# Side-chain edits in a minibinder against a Streptomyces hydrolase

The target is an alpha/beta fold hydrolase from Streptomyces.

Target sequence: MQQFIDAAPGIRLWTEQRGARDAAPLLLIMGARASGVAWPEPLVDALAAHHRVIRYDHRDTGRSTWPFEERPYRIPDLADDAIAVLDHLGIDRAHVVGMSLGGMLAQLLLADHPDRLLSATLISTSALSSTPYTRPDGSTVPVAELPGIAPEVLELWARPAGPTAP

Starting binder: SRLVINMIVGPDITEEEVDRIVDSLEEVLGEEFGDAIEIQRTLLRFFREGKQYAQITLVVIKN

This is the structural model for those sequences.
Amino acid sequence: MQQFIDAAPGIRLWTEQRGARDAAPLLLIMGARASGVAWPEPLVDALAAHHRVIRYDHRDTGRSTWPFEERPYRIPDLADDAIAVLDHLGIDRAHVVGMSLGGMLAQLLLADHPDRLLSATLISTSALSSTPYTRPDGSTVPVAELPGIAPEVLELWARPAGPTAP
Amino acid sequence: SRLVINMIVGPDITEEEVDRIVDSLEEVLGEEFGDAIEIQRTLLRFFREGKQYAQITLVVIKN
Repeated sequence: MQQFIDAAPGIRLWTEQRGARDAAPLLLIMGARASGVAWPEPLVDALAAHHRVIRYDHRDTGRSTWPFEERPYRIPDLADDAIAVLDHLGIDRAHVVGMSLGGMLAQLLLADHPDRLLSATLISTSALSSTPYTRPDGSTVPVAELPGIAPEVLELWARPAGPTAP
Repeated sequence: SRLVINMIVGPDITEEEVDRIVDSLEEVLGEEFGDAIEIQRTLLRFFREGKQYAQITLVVIKN
């Protein structure tokens, strides 16, 4: 089902839902310069077998508003858009799956709105950022050194109300 | 090149729910690339405020 939402003053976002409405919600966040329809249909269908899958067009993509020349925006505004999509659909908590820019947005959601997330999946294409993580000799690198997640985000999630042992 | 997938799972999510998402990703990766690919999967656990969280990393290596 396709639907437009008003995410902010003058900002209308195209959205699409697939899967049962009572299934666990899952928000797909696409990378830069690509419409949400760029998610592979086989992936959307596989996820929709057990999830209420939502995808949307970022500002300046696809059928959403193209405001940048008149009113430039920043990455935190795009993260706010993801929350606006959830709010419009009445979704309290969702799984989030983001690729590239969408992965960065998912990191912002982890940091700023952890109570809105069931999980966050961060998809990166950089093999160079993963080089120190695993060796052929079986040695394991720490989570904080894994590519695709900023150490600051891991520290925010690990930060205790009380003491945390390393 | 390599594709890295990191999944941070909150304390309220069951192992079965995690498996459904991971299985969907692996299925599409196997079909979309069609090549001999290697998927390296690691699991790391950590605690926050007495609750257990998990990070699951998939490293997809295209041969």

Every structure and reported effect comes from a computer model's assessment of the interface, not from measurement.

## Glutamate in place of Leu25

Leu25, in the binder's first helix, rests against the target's Leu43. With glutamate there, the variant is a far poorer predicted binder than the starting design, which remains the reference. No reliable pose emerges, probably because a charged group is costly to bury against leucine.

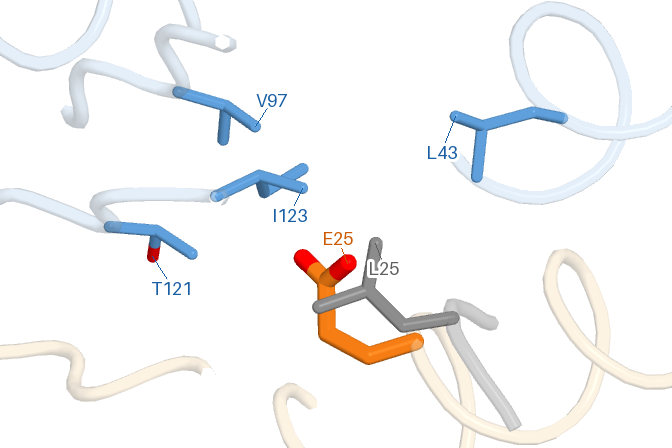
Glutamate in place of Leu25, overlaid on the earlier pose near target Leu43, Val97, Thr121 and Ile123, with the old side chain gray, the new one orange and target residues blue. Dashes in these pictures mark polar contacts in a single prediction; the text follows the consensus of the predictions, so the two can differ.

## Glutamine in place of Ile21

One helical turn earlier, the binder's Ile21 nestles against target Leu26, His51 and His95. Glutamine makes a much poorer predicted binder, with no dependable placement on the target. A flexible, polar amide is likely a weak substitute for isoleucine's compact hydrocarbon here.

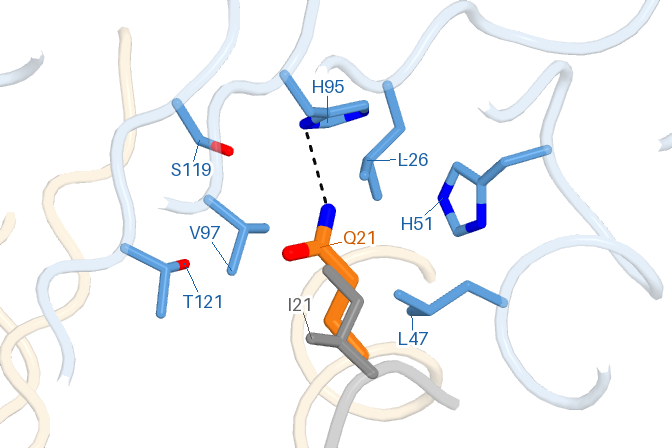
Glutamine in place of Ile21, among target residues including Leu26, His51 and His95.

## Asparagine in place of Glu49

Glu49, in a binder loop, lies against target Pro160 and Ala161. The asparagine variant is a comparable predicted binder, and the reference stays. Asn49 makes no lasting target contact, which suggests that the original contacts contribute little.

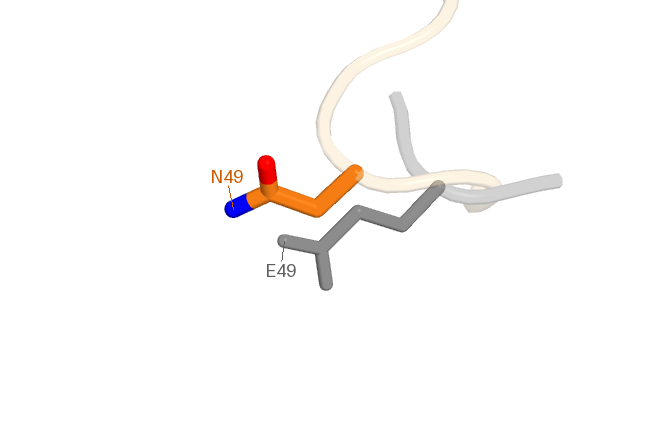
Asparagine in place of Glu49, with the old binder overlaid on the new pose and no target residue close enough to draw.

## Glutamine in place of Arg20, alanine in place of Ile21

These neighbors in the binder's helix touch adjacent target surfaces: Arg20 meets His50, and Ile21 meets Leu26, His51 and His95. Changing both gives a far poorer predicted binder whose pose is uncertain. Alanine may leave a gap where isoleucine sat, but the two edits cannot be judged separately.

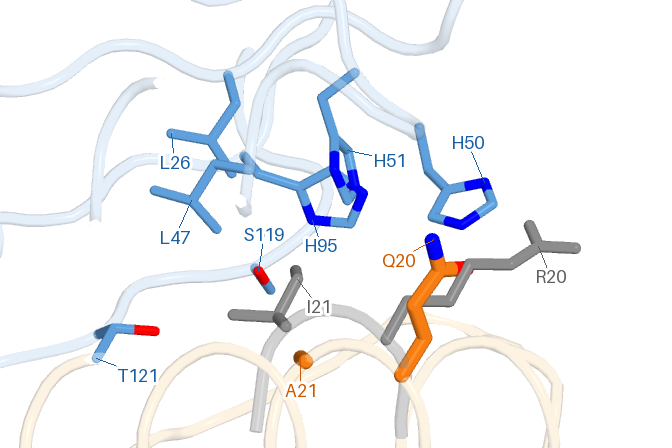
Glutamine in place of Arg20 and alanine in place of Ile21, overlaid on the earlier pose near target Leu26, His50, His51 and His95.

## Proline in place of Ile13

Ile13, in the loop between the binder's first strand and helix, contacts target His95 and Leu118. The proline variant is a much poorer predicted binder and cannot be positioned with confidence. Proline restricts the backbone and lacks an amide hydrogen, so it may distort this loop.

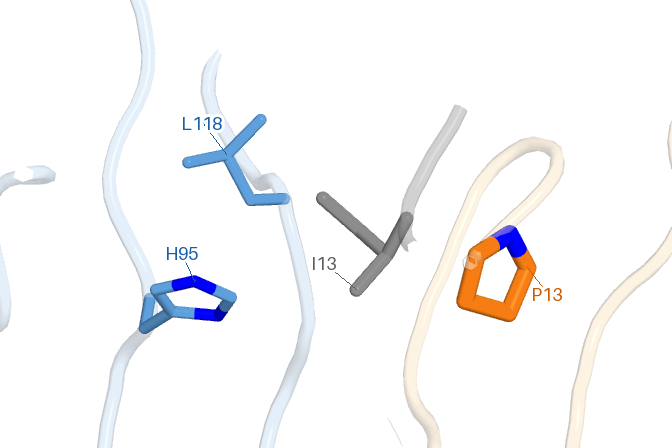
Proline in place of Ile13, overlaid on the earlier pose beside target His95 and Leu118.

## Isoleucine in place of Glu49

This edit puts a branched, nonpolar side chain where the binder's glutamate meets target Pro160 and Ala161. The result is a poorer predicted binder with no trustworthy pose. Since asparagine is tolerated without those contacts, the cause may be isoleucine's poor fit to the loop itself.

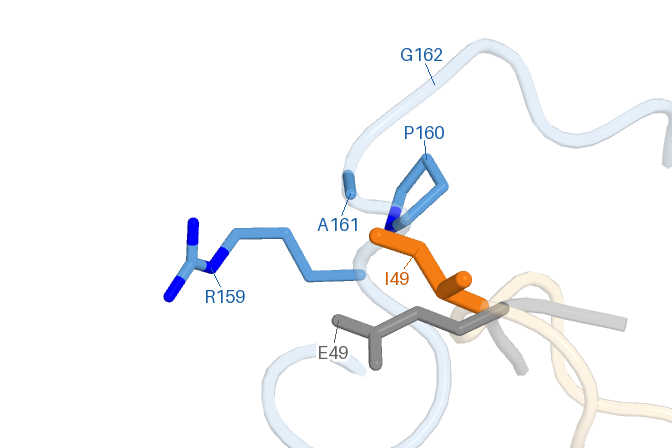
Isoleucine in place of Glu49, overlaid on the earlier pose near target Arg159, Pro160, Ala161 and Gly162.

## Glycine in place of Ser1, valine in place of Ile13

The binder's Ser1 has no consistent target contact, while Ile13 touches target His95 and Leu118. This variant is a better predicted binder and becomes the reference. The pose shifts, but Val13 keeps both partners and Gly1 still has none. The contacts do not explain the gain, and neither edit can take sole credit.

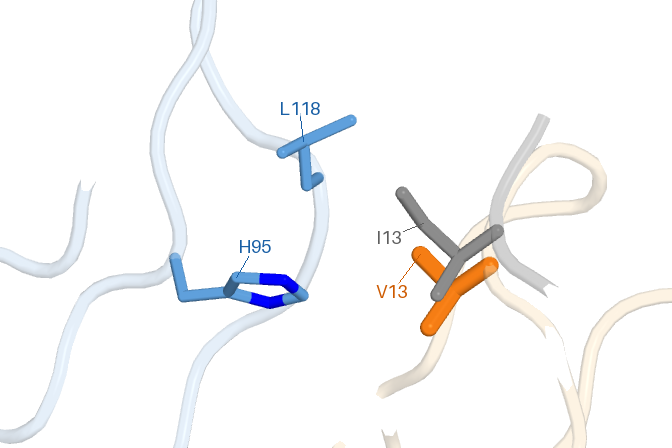
Valine in place of Ile13, beside target His95 and Leu118.

## Phenylalanine in place of Leu25

Here an aromatic ring replaces the binder leucine that leans on target Leu43. The variant is a far better predicted binder and takes over as the reference. In a shifted pose, Phe25 keeps Leu43 and also reaches target Thr121 and Ile123, although the binder's Ile8 loses touch with target Leu110. The ring probably fills nonpolar space between the target's helix and strand that leucine leaves open.

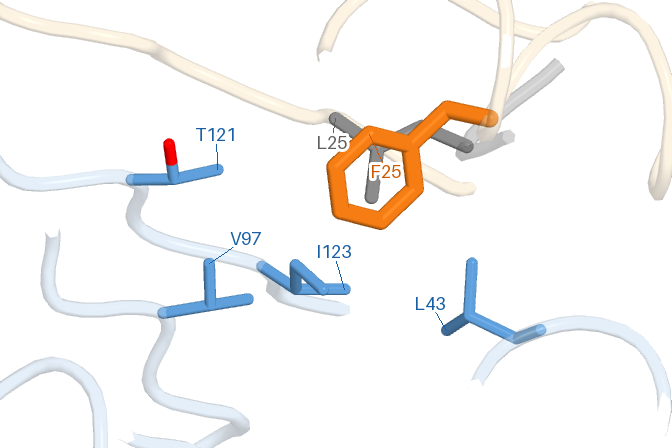
Phenylalanine in place of Leu25, among target Leu43, Val97, Thr121 and Ile123.

## Lysine in place of Glu17, tyrosine in place of Phe25

In the binder's helix, Glu17 hydrogen-bonds to target His51 and His95, and Phe25 sits against Leu43, Thr121 and Ile123. Together the edits yield a far poorer predicted binder, without a convincing pose. Lysine reverses a charge and tyrosine brings a hydroxyl into nonpolar surroundings; either or both could be responsible.

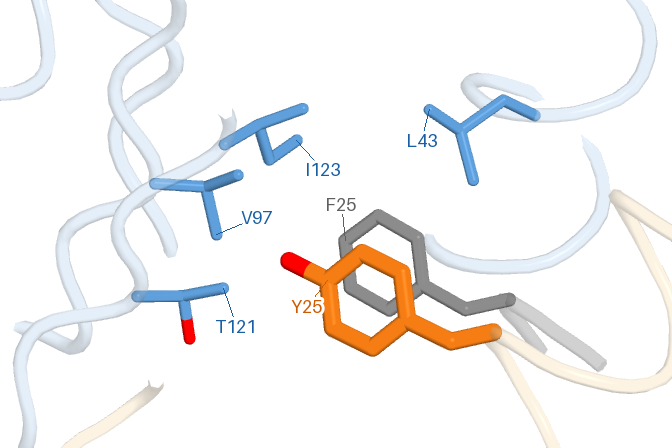
Tyrosine in place of Phe25, overlaid on the earlier pose near target Leu43, Val97, Thr121 and Ile123.

## Isoleucine in place of Val4

Val4, in the binder's first strand, forms a backbone hydrogen bond with target Ser124. Isoleucine gives an essentially equivalent predicted binder and is not retained. The pose moves, the bond persists, and Ile4 adds a contact with target Pro147. Backbone pairing, which both residues supply, seems to matter more here.

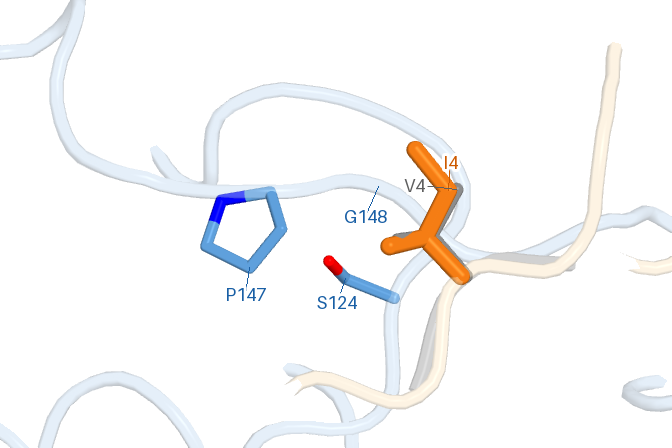
Isoleucine in place of Val4, with the old binder overlaid on the new pose near target Ser124, Pro147 and Gly148.

## Methionine in place of Gly10

Gly10, in the loop just past that binder strand, holds target Leu118 through a backbone hydrogen bond alone. Methionine makes a better predicted binder, and this variant is the new reference. Met10 keeps the bond and lays its side chain against target Pro114, Leu117 and Leu118, likely covering a nonpolar patch that glycine cannot reach.

As the pose adjusts, binder Met7 meets target Ser119 and Ile8 regains Leu110. Binder Val13 leaves target His95, Glu17 loses its hydrogen bond to His51, and Asp12 packs less closely with Arg93.

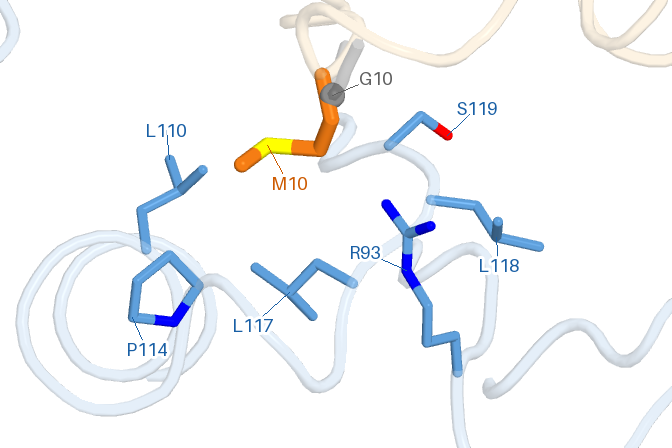
Methionine in place of Gly10, near target residues including Pro114, Leu117 and Leu118.

## Histidine in place of Ile21

The binder's Ile21 still touches target Leu26, His51 and His95. With histidine, the design is a much poorer predicted binder. His21 keeps Leu26 and His95 but loses His51. In the altered pose, binder Phe25 trades target Thr121 for Leu47, Ser24 loses Ala46, and Met7 loses Ser119. Taken with the glutamine and alanine variants, this suggests a site that needs both isoleucine's bulk and its nonpolar character.

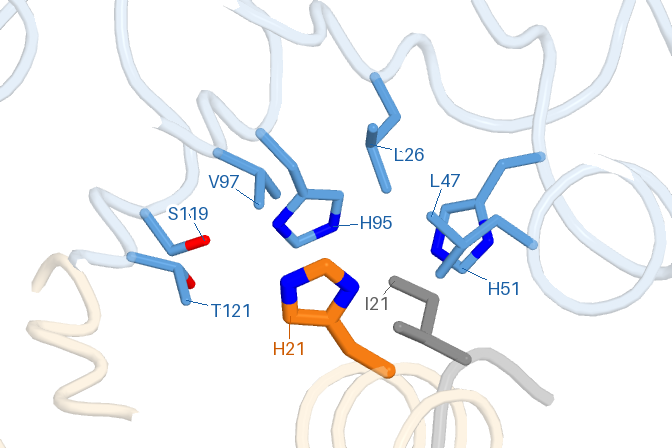
Histidine in place of Ile21, among target residues including Leu26, Leu47, His51 and His95.

## Phenylalanine in place of Ile5

Ile5, in the binder's first strand, contacts target Ile123. The phenylalanine variant is neither a better nor a poorer predicted binder to any clear degree, so Ile5 stays. The pose shifts and Phe5 touches both Thr121 and Ile123, while binder Phe25 loses Ile123. The two rings may compete for the same surface.

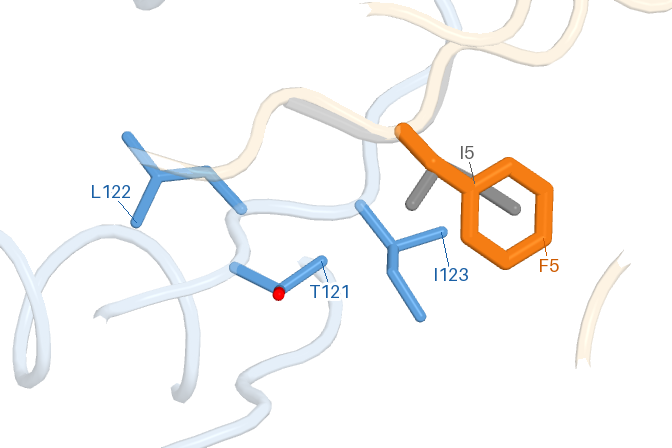
Phenylalanine in place of Ile5, with the old binder overlaid on the new pose beside target Thr121, Leu122 and Ile123.

## Lysine in place of Ile8

Further along the binder's strand, Ile8 touches target Leu110 and forms a backbone hydrogen bond with Ala120. Lysine gives a poorer predicted binder. Both interactions survive a shift in pose, so the loss may reflect a charge beside nonpolar Leu110, or lysine's weaker preference for strands.

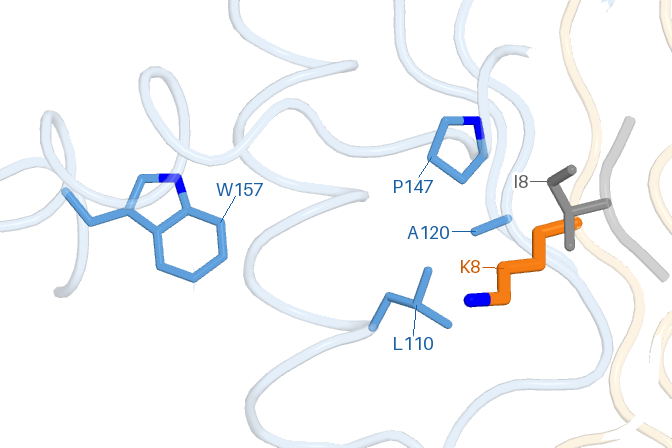
Lysine in place of Ile8, near target Leu110, Ala120, Pro147 and Trp157.

## Glutamate in place of both Asp12 and Val13

In the binder's first connecting loop, Asp12 forms a salt bridge with target Arg93, and Val13 rests on Leu118. The double variant is a far poorer predicted binder. In its shifted pose, Glu12 has no persistent partner and Glu13 touches target His95 and Leu118. Binder Arg2 gains target Ala161, while Met7 loses Ser119. The broken salt bridge and the charge beside Leu118 are both plausible causes.

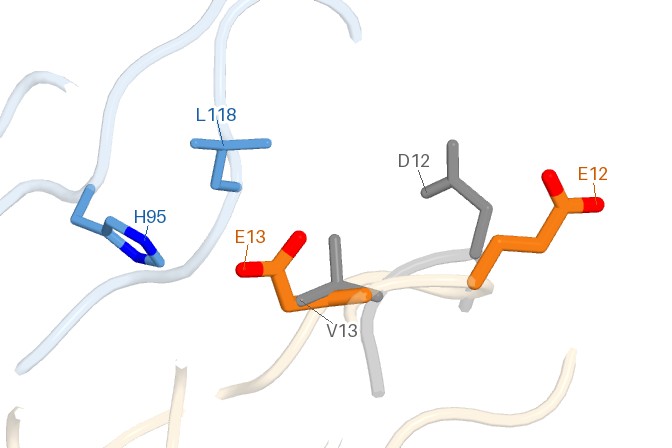
Glutamate in place of Asp12 and Val13, with the old binder overlaid on the new pose near target His95 and Leu118.

## Tryptophan in place of Met10, phenylalanine in place of Arg48

The binder's Met10 covers target Pro114, Leu117 and Leu118, while Arg48, in its second strand, only grazes Trp157. This pair of edits produces a poorer predicted binder.

The pose changes, and Trp10 keeps methionine's contacts, adds target Leu110, Ser119 and Pro136, and hydrogen-bonds to the Pro114 backbone. Phe48 meets target Pro136 and Asp137, and binder Glu17 and Ser24 gain hydrogen bonds. These extra contacts do not account for the decline, which cannot be assigned to either edit.

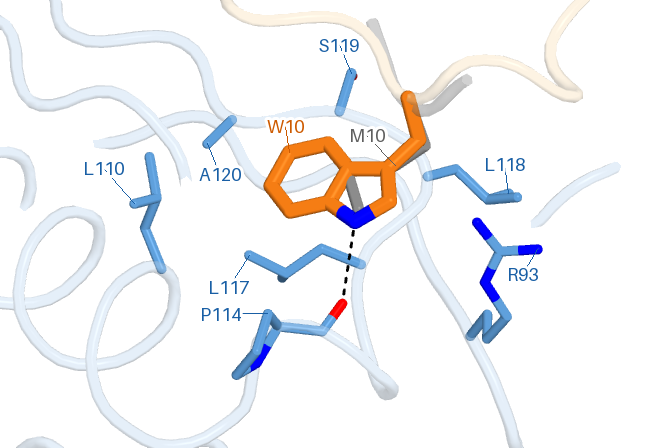
Tryptophan in place of Met10, with the old binder overlaid on the new pose near target residues including Leu110, Pro114, Leu117 and Leu118.

## Valine in place of Ile5

This edit shortens the binder side chain that rests on target Ile123. The variant is a similar predicted binder, and the reference is unchanged. Val5 still reaches Ile123, so, with phenylalanine also tolerated, the position appears to accept nonpolar residues of several sizes.

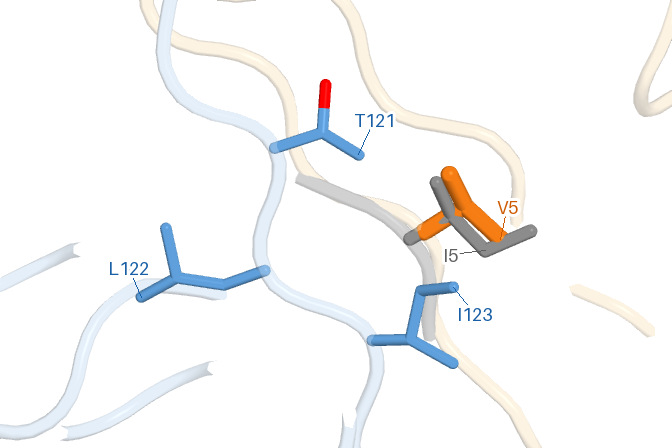
Valine in place of Ile5, with the old binder overlaid on the new pose beside target Thr121, Leu122 and Ile123.

## The resulting design

The best design carries Gly1, Met10, Val13 and Phe25. It is a far better predicted binder than the starting design, and its interface is modelled with confidence.

Final binder: GRLVINMIVMPDVTEEEVDRIVDSFEEVLGEEFGDAIEIQRTLLRFFREGKQYAQITLVVIKN

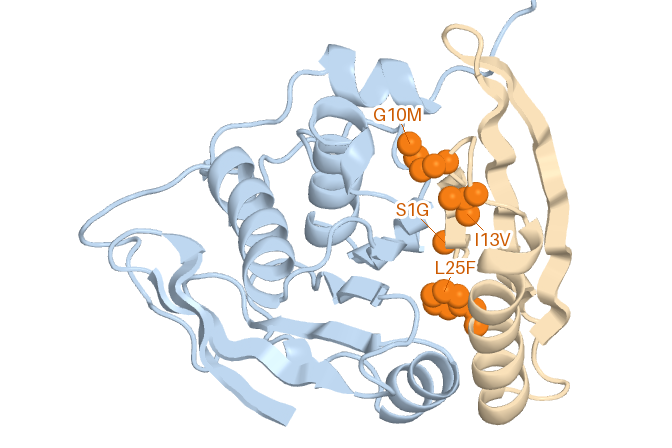
The final complex, with the target pale blue, the binder pale orange and side chains that differ from the start as orange spheres.

## What this target wants from a binder

The predictions favor a binder strand that pairs with the target's backbone, with binder positions 4, 6, 8 and 10 bonding to target Ser124, Leu122, Ala120 and Leu118. Along it, isoleucine suits position 8 and methionine suits position 10, while positions 4 and 5 tolerate the nonpolar alternatives tried. In the following loop, the favored arrangement keeps Asp12 paired with target Arg93 and a small branched residue at 13 against Leu118.

On the binder's helix, the predictions favor isoleucine at 21, against target Leu26, His51 and His95, and phenylalanine at 25, against Leu43, Val97, Thr121 and Ile123. Binder Arg20, Ser24 and Val28 extend the contact along the target's helix.

The predictions disfavor charge at binder positions 8 and 25, polar residues at 21, proline at 13 and isoleucine at 49. Alanine at 21, glutamate at 13, tyrosine at 25 and tryptophan at 10 are also suspect, though each appears only alongside another edit. Extra contacts alone do not make a better predicted binder: the clearest gains come from fitting nonpolar side chains to nonpolar patches while preserving the backbone pairing.